A nanobody against a bacterial polyhydroxyalkanoic acid system protein

The target was a bacterial polyhydroxyalkanoic acid system protein, or possibly one domain of it. The nanobody's site lay mainly across its beta strands and the adjoining loops.

Target sequence: MAIDVIKTHGKTLEEAQKVADDLARDLADKFAVNYGWDGDTIVFERMGVHGEIDVNSEVVHVRAQLGFLLSYLEPAVEREVNRYLDEHFA

Starting nanobody: QLQLVESGGGLVQAGGSMRLSCAASGFTSSSRMGWHRQAPGKQRELVAKISDDITDYDDSVKGRFTISRDNTKNTVYLQMNSLKVEDTAVYYCAARRIVGGKAIRYWGQGTQVTVSS

Co-folded model of the target and the binder:
């Protein structure tokens, strides 16, 4: 079971990356995870979470897998990701 | 000190199996580790990755390759079954670590896998 959300946006790449970084920081603070950039991709590191945010000039693509013990949270995480993307990426 | 050392490559007939090993140190079970490969004249591509109990595979190897990790030996494995000639490549062990807001990649030296028909 995996989270796979794509959102189109009308921002420049730089603007989209700034919004994605703010999202990543908020998630990192809320869920006590670490994150870092690899090119245009944000990578999250935490036991039981495998997540990435790919940013380009047209879309933001969030993919995440939760390990067995956390998999029950996937619907709630997906709703939060969609809400945040809808709010900050037109 | 972080180190990645691959072993297990060699020559194998199509349809055969081979297991690659990557001795790793300084990485946790939550660290993303994986295998990439580079065929002659092609770019290095992801084959499989593992973080804790989460695994992911390139579509071209799904169902044939299995990535696994033995934390007691600090070793990541790639079990390759039903090998095809197009699997011929140098296979590299890779790991990521987040430092100062950047996800830094570490690579092993690579091990050659040659699949003959």
């Amino acid at each position: 079971m995996a989270i796979d959300v794509i959102k189109t946006h009308g921002k420049t790449l730089e603007e989209a990356q700034k919004v994605a970084d703010d999202l990543a920081r908020d998630l990192a603070d809320k869920f006590a995870v670490n994150y870092g950039w690899d090119g245009d991709t944000i990578v999250f590191e935490r036991m039981g979470v495998h997540g990435e945010i790919d940013v380009n000039s047209e879309v933001v693509h969030v993919r995440a897998q939760l390990g067995f013990l956390l998999s029950y949270l996937e619907p709630a995480v997906e709703r939060e990701v969609n809400r945040y993307l809808d709010e900050h990426f037109a | 000190q972080l180190q990645l050392v691959e072993s297990g490559g060699g020559l194998v007939q199509a349809g055969g199996s081979m297991r690659l090993s990557c001795a790793a140190s300084g990485f946790t079970s939550s660290s993303r580790m994986g295998w990439h490969r580079q065929a002659p004249g092609k770019q290095r591509e992801l084959v499989a990755k593992i973080s804790d109990d989460i695994t992911d595979y390139d579509d071209s190897v799904k169902g044939r390759f299995t990535i696994s990790r033995d934390n007691t030996k600090n070793t990541v494995y790639l079990q390759m079954n039903s090998l095809k000639v197009e699997d011929t490549a140098v296979y590299y062990c890779a790991a990521r670590r987040i430092v100062g807001g950047k996800a830094i990649r570490y690579w092993g030296q690579g091990t050659q896998v040659t699949v003959s028909s």

All structures and binding effects described here were predicted by computation, not measured. Numbering runs sequentially along each chain and follows no antibody scheme. Each design was compared with the parent sequence, meaning the best one so far, which at first was the starting nanobody.

The first design combined p.Ile54Ser and p.Gly101Val. In CDR2, Ile54 had rested against target Gly48, Val49, His50, Gln65, Leu66 and Gly67, while Gly101 in CDR3 shared a backbone hydrogen bond with target Trp37. Once these mutations were made, the predicted interaction was undermined. No reliable bound structure emerged, but serine probably left much of the isoleucine's space empty.

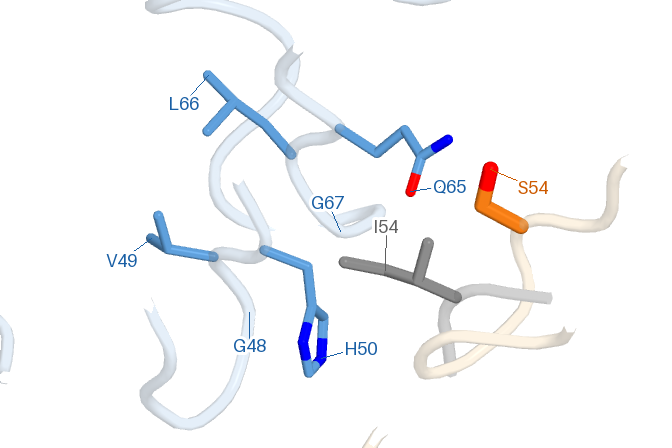
The p.Ile54Ser mutation near target Val49, His50 and Leu66, with the old side chain gray, the new one orange and target residues blue. In every panel, a dashed line is a polar contact in that particular model; the description keeps to bonds found in a majority of the models.

Next, p.Ile54Lys altered the same packing residue, and p.Thr55Tyr replaced a neighbor that only grazed target Gln65. Predicted binding went down. The nanobody could not be placed with certainty, though a charged lysine plausibly made a poor substitute for a branched hydrophobic side chain.

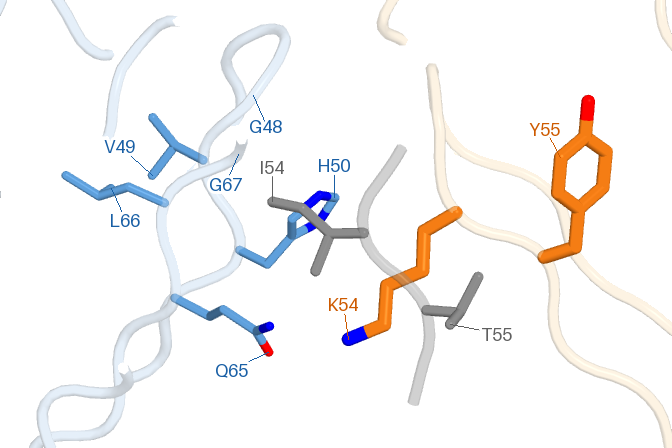
The p.Ile54Lys and p.Thr55Tyr mutations beside target Val49, His50, Gln65 and Leu66.

In CDR3, p.Ala103Glu came with p.Arg105Lys. Ala103 had paired its backbone with that of target Trp37 and touched target Val43, and Arg105 had formed a salt bridge to target Asp38. The prediction was a large regression from the parent sequence. The new contacts were uncertain, but glutamate may have crowded the backbone pairing or been repelled by Asp38.

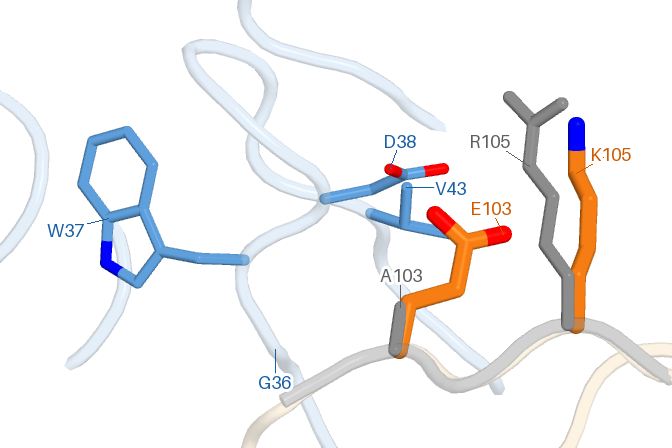
The p.Ala103Glu and p.Arg105Lys mutations laid onto the parent's pose, with target Gly36, Trp37, Asp38 and Val43.

The mutation p.Ala103Thr revisited that alanine alongside p.Arg32Lys in CDR1. Arg32 had lain against target His50 and Glu52, hydrogen bonding to the former and making a salt bridge with the latter. With both changes, the modelled interaction was badly weakened. There was no dependable complex to inspect. A branched threonine might have fitted poorly beside target Val43, although the two effects could not be separated.

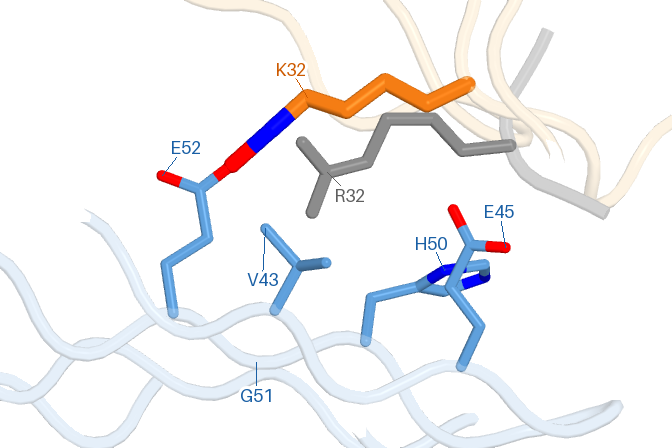
The p.Arg32Lys mutation with target Val43, Glu45, His50 and Glu52.

Two CDR2 aspartates changed in p.Asp52Asn and p.Asp56Gly. The binder's Asp52 had leaned on target Met47 and hydrogen bonded to the backbone of target Gly48, whereas Asp56 just brushed target Gln65. Computed binding fell. The arrangement of the chains remained unsettled, so no contact explained the loss.

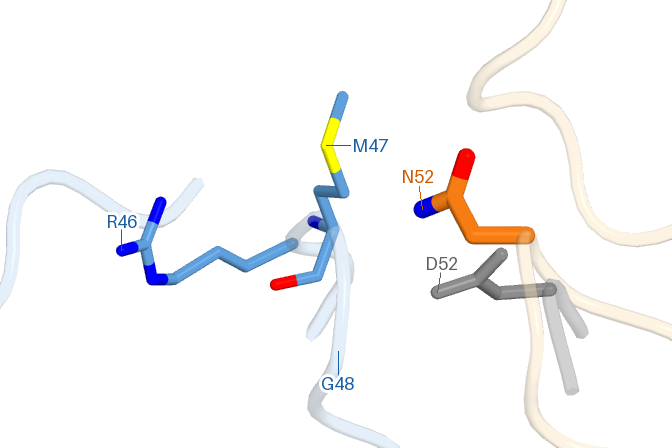
The p.Asp52Asn mutation beside target Arg46, Met47 and Gly48.

Then came p.Ser30Thr, at a CDR1 serine touching target Met47, with p.Ile54Asn, at the isoleucine lying against target Val49 and Leu66. This design was predicted to fall far behind the parent sequence. It gave no trustworthy structure, but another polar replacement faring poorly suggested that position 54 needed hydrophobic packing.

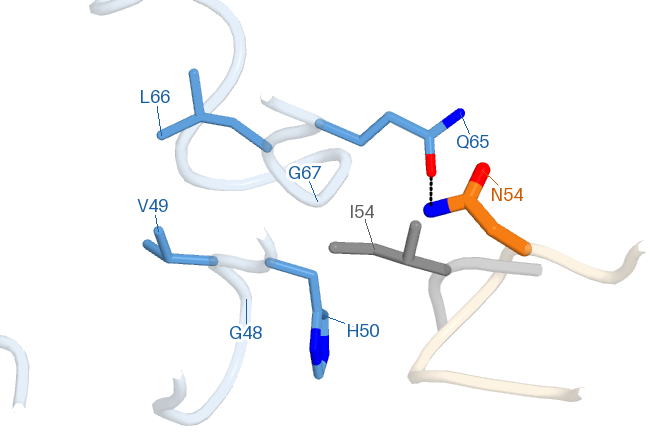
The p.Ile54Asn mutation among target Gly48, Val49, His50, Gln65, Leu66 and Gly67.

Tyrosines entered CDR2 through p.Lys49Tyr and p.Asp53Tyr. Lys49 had contacted target His50 and formed a salt bridge with target Glu52, and Asp53 had hydrogen bonded to the backbone of target Phe68. Once both were replaced, the predicted interaction weakened. No clear binding mode appeared. Tyrosine could not keep the salt bridge, and either ring may have been too bulky.

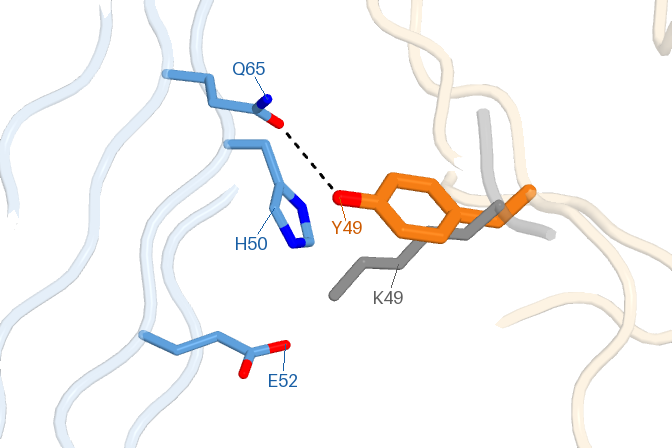
The p.Lys49Tyr mutation with target His50, Glu52 and Gln65.

The following design carried p.Lys49Arg, at the lysine paired with target Glu52, and p.Ala103Trp, at the alanine beside target Trp37 and Val43. Expected binding dropped steeply. The complex was poorly defined, but since arginine retained the charge, the likelier culprit was a large indole where the two backbones met.

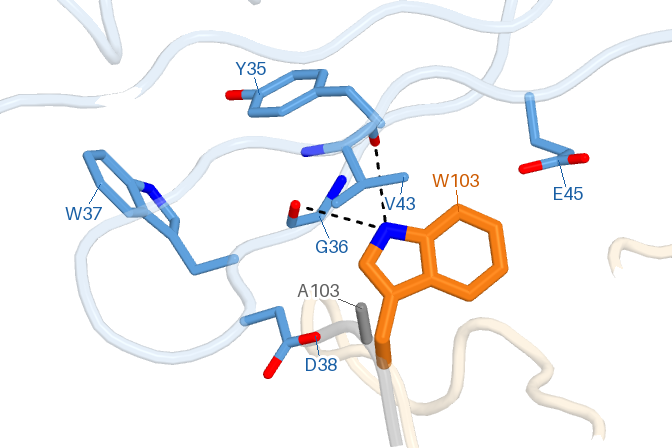
The p.Ala103Trp mutation near target Tyr35, Gly36, Trp37 and Val43.

Two peripheral residues changed in p.Ser51Ala and p.Lys102Arg. Ser51 in CDR2 had scarcely reached target Val49, and Lys102 in CDR3 had skimmed target Gly36 and Trp37. Predicted binding stayed about level, and the parent sequence was kept. Arg102 remained marginal, while Ala51 settled against target His50 and binder Asp52 gained a hydrogen bond to it. However, Arg32 lost its hold on that histidine and Lys49 lost its salt bridge to target Glu52, so gains and losses may have cancelled.

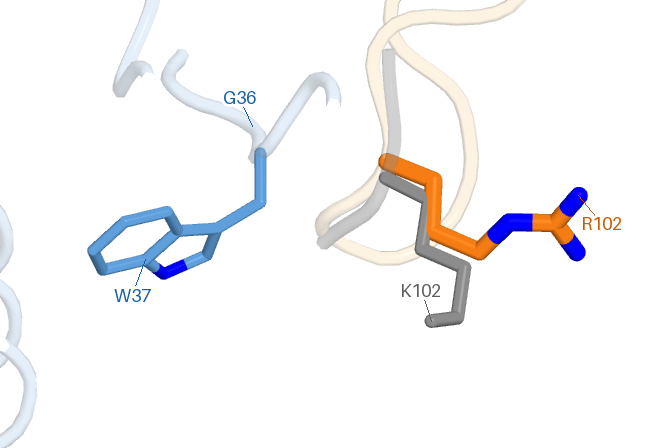
The p.Lys102Arg mutation beside target Gly36 and Trp37.

The pair p.Asp52Lys and p.Arg105Gly replaced the aspartate at target Met47 and Gly48 and the arginine bridging to target Asp38. The computed result was a severe step back from the parent sequence. No convincing complex was found. Glycine could form no salt bridge, and lysine may have been too long to sit against the target loop.

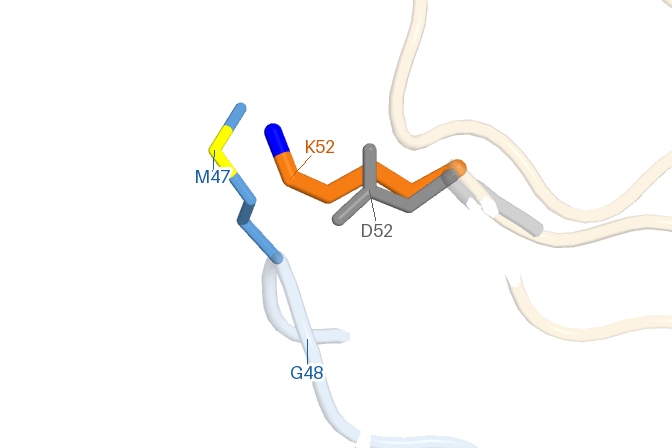
The p.Asp52Lys mutation laid onto the parent's pose, with target Met47 and Gly48.

Next, p.Asp52Phe changed that same loop contact, together with p.Ile98Phe in CDR3, where isoleucine had nestled against target Asn34, Tyr35 and Glu45. With both rings introduced, the predicted interaction was greatly undermined. Their placement was uncertain, but either could have overfilled a space suited to a smaller residue.

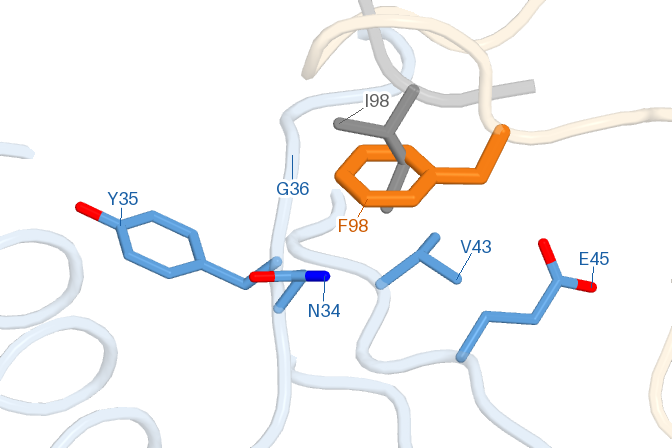
The p.Ile98Phe mutation near target Asn34, Tyr35, Val43 and Glu45.

The same positions, facing target Met47 and Tyr35 respectively, then received p.Asp52Asn and p.Ile98Val. Modelled binding went down. With no firm structure the cause stayed open: valine may have reduced the packing, or the asparagine amide may have suited the target loop poorly.

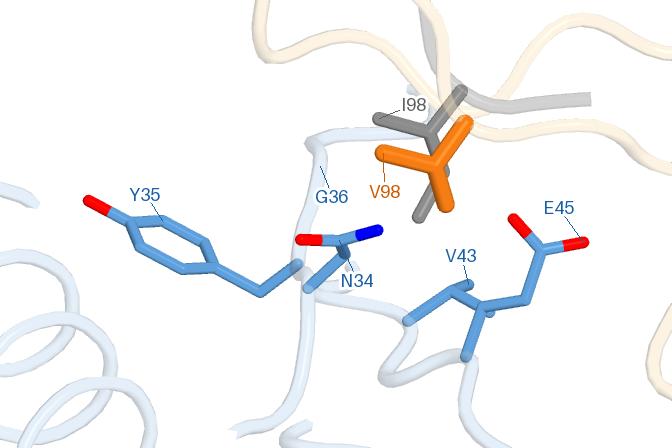
The p.Ile98Val mutation with target Asn34, Tyr35, Gly36 and Glu45.

Another design joined p.Asp52Asn, beside target Met47 and Gly48, to p.Ser31Arg, at a CDR1 serine in faint contact with target Glu45. It was predicted to be a large regression. The geometry could not be trusted, and although the recurring asparagine was suspect, the added bulk of arginine might also have mattered.

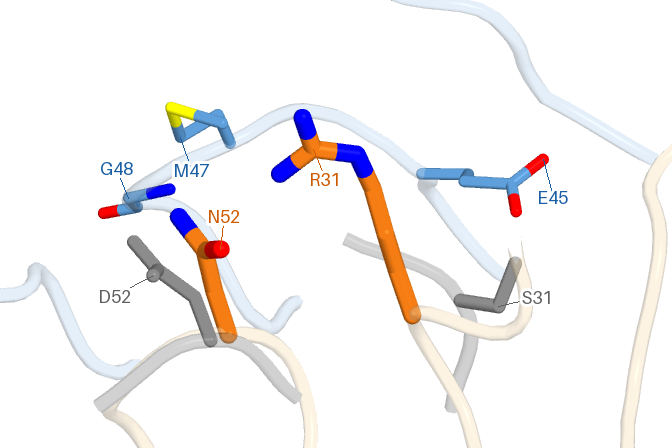
The p.Asp52Asn and p.Ser31Arg mutations laid onto the parent's pose, with target Glu45, Met47 and Gly48.

Back in CDR3, p.Gly101Gln and p.Arg105Lys changed a backbone partner of target Trp37 and a salt-bridge partner of target Asp38. The predicted interaction was roughly preserved, and the starting nanobody remained the parent sequence. Gln101 kept the backbone bond, Lys105 only grazed Asp38, and Ala103 gained contact with target Gly36. The Arg105 salt bridge thus looked dispensable, perhaps because binder Arg96 also paired with Asp38. By inference, p.Ala103Glu was the likelier cause of the earlier loss involving p.Arg105Lys.

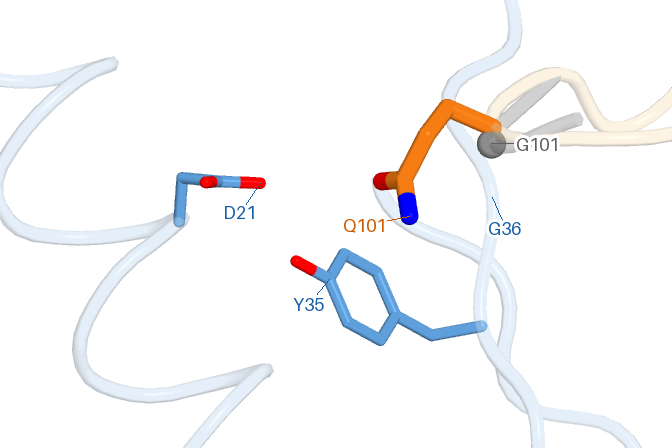
The p.Gly101Gln mutation near target Asp21, Tyr35 and Gly36.

The mutation p.Arg32Glu reversed the charge facing target His50 and Glu52, while p.Asp56Ile replaced the aspartate that hardly reached target Gln65. Predicted binding rose sharply, and this design became the parent sequence. Ile56 now lay against target Met1 and His50, and Asp53 gained contact with target Gly67. Glu32 gave up the arginine's interactions and sat near the like charge of target Glu52. New hydrophobic packing plausibly outweighed that repulsion, but neither mutation was tested alone.

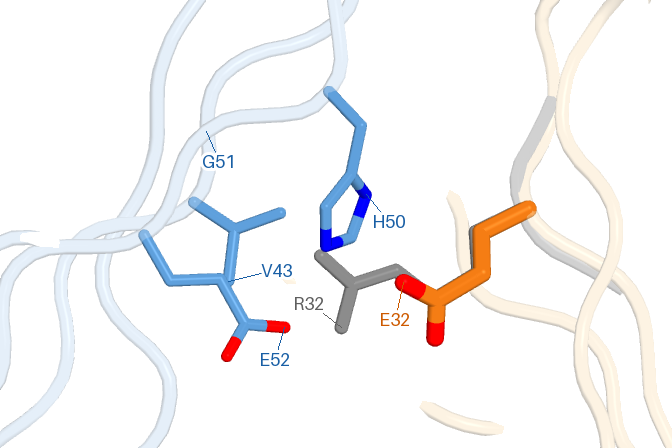
The p.Arg32Glu mutation with target Val43, His50, Gly51 and Glu52.

On this background, p.Ser29Arg changed a CDR1 serine at the fringe of target Met47, and p.Asp52Asn changed the aspartate resting on that methionine. The prediction fell far short of the new parent sequence, with no well-defined complex. Every design containing Asn52 had now lost ground, which implicated it without isolating it.

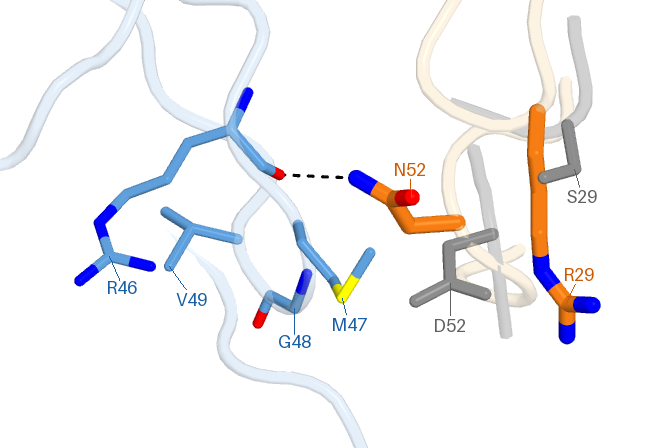
The p.Asp52Asn and p.Ser29Arg mutations beside target Arg46, Met47, Gly48 and Val49.

The aspartate at target Met47 and Gly48 then underwent p.Asp52Ser, together with p.Ile104Pro at a CDR3 position lacking any steady target contact. Once these were made, the predicted interaction was strengthened, and both were carried forward. Ser52 kept the Met47 packing and the Gly48 backbone hydrogen bond. Glu32 gained a hydrogen bond, through backbone, with target Glu45, although their like charges also drew close. Arg96 added packing against target Asp38 and lost a salt bridge it had made to target Glu52 in the parent. Serine may have done the aspartate's job with less cost in burying charge, and proline may have stiffened CDR3, so either could have contributed.

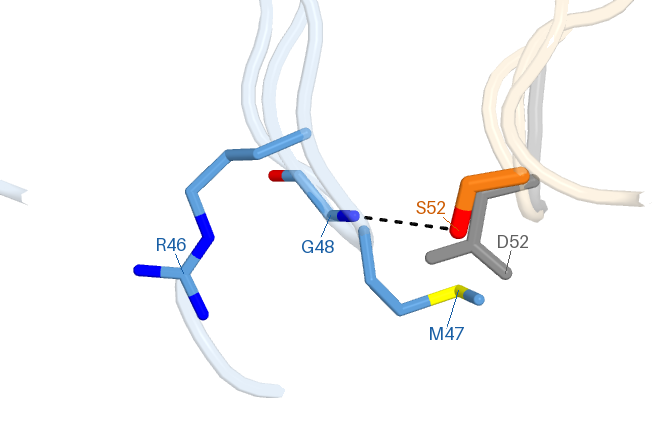
The p.Asp52Ser mutation beside target Arg46, Met47 and Gly48.

That design was the best overall, carrying p.Arg32Glu, p.Asp52Ser, p.Asp56Ile and p.Ile104Pro. Its interface was modelled with confidence, and its predicted binding was far better than that of the starting nanobody.

Final sequence: QLQLVESGGGLVQAGGSMRLSCAASGFTSSSEMGWHRQAPGKQRELVAKISSDITIYDDSVKGRFTISRDNTKNTVYLQMNSLKVEDTAVYYCAARRIVGGKAPRYWGQGTQVTVSS

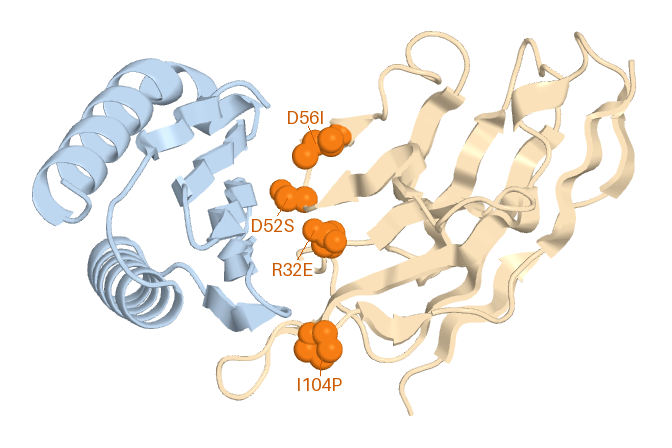
The whole final complex, with the target pale blue, the binder pale orange and the side chains that differ from the start as orange spheres.

Because mutations always came in pairs, the preferences at single positions remained inferences. In CDR2, the predictions favored hydrophobic packing, with Ile54 against target Val49, His50 and Leu66, and Ile56 against target Met1 and His50. They also favored a small hydrogen-bonding residue such as serine at binder position 52, and retaining Lys49 opposite target Glu52 and Asp53 at the backbone of target Phe68. In CDR1, position 32 did not need a positive charge, though glutamate itself was never shown to help.

In CDR3, the predictions favored backbone pairing of positions 101 and 103 with target Trp37, a side chain as small as alanine at 103, Ile98 against target Asn34 and Tyr35, and the unmutated Arg96 at target Asp38. Positions 101, 102, 104 and 105 allowed some variation. The changes to avoid, on these predictions, were polar or charged residues at 54, anything larger than alanine at 103, and asparagine, lysine or phenylalanine at 52.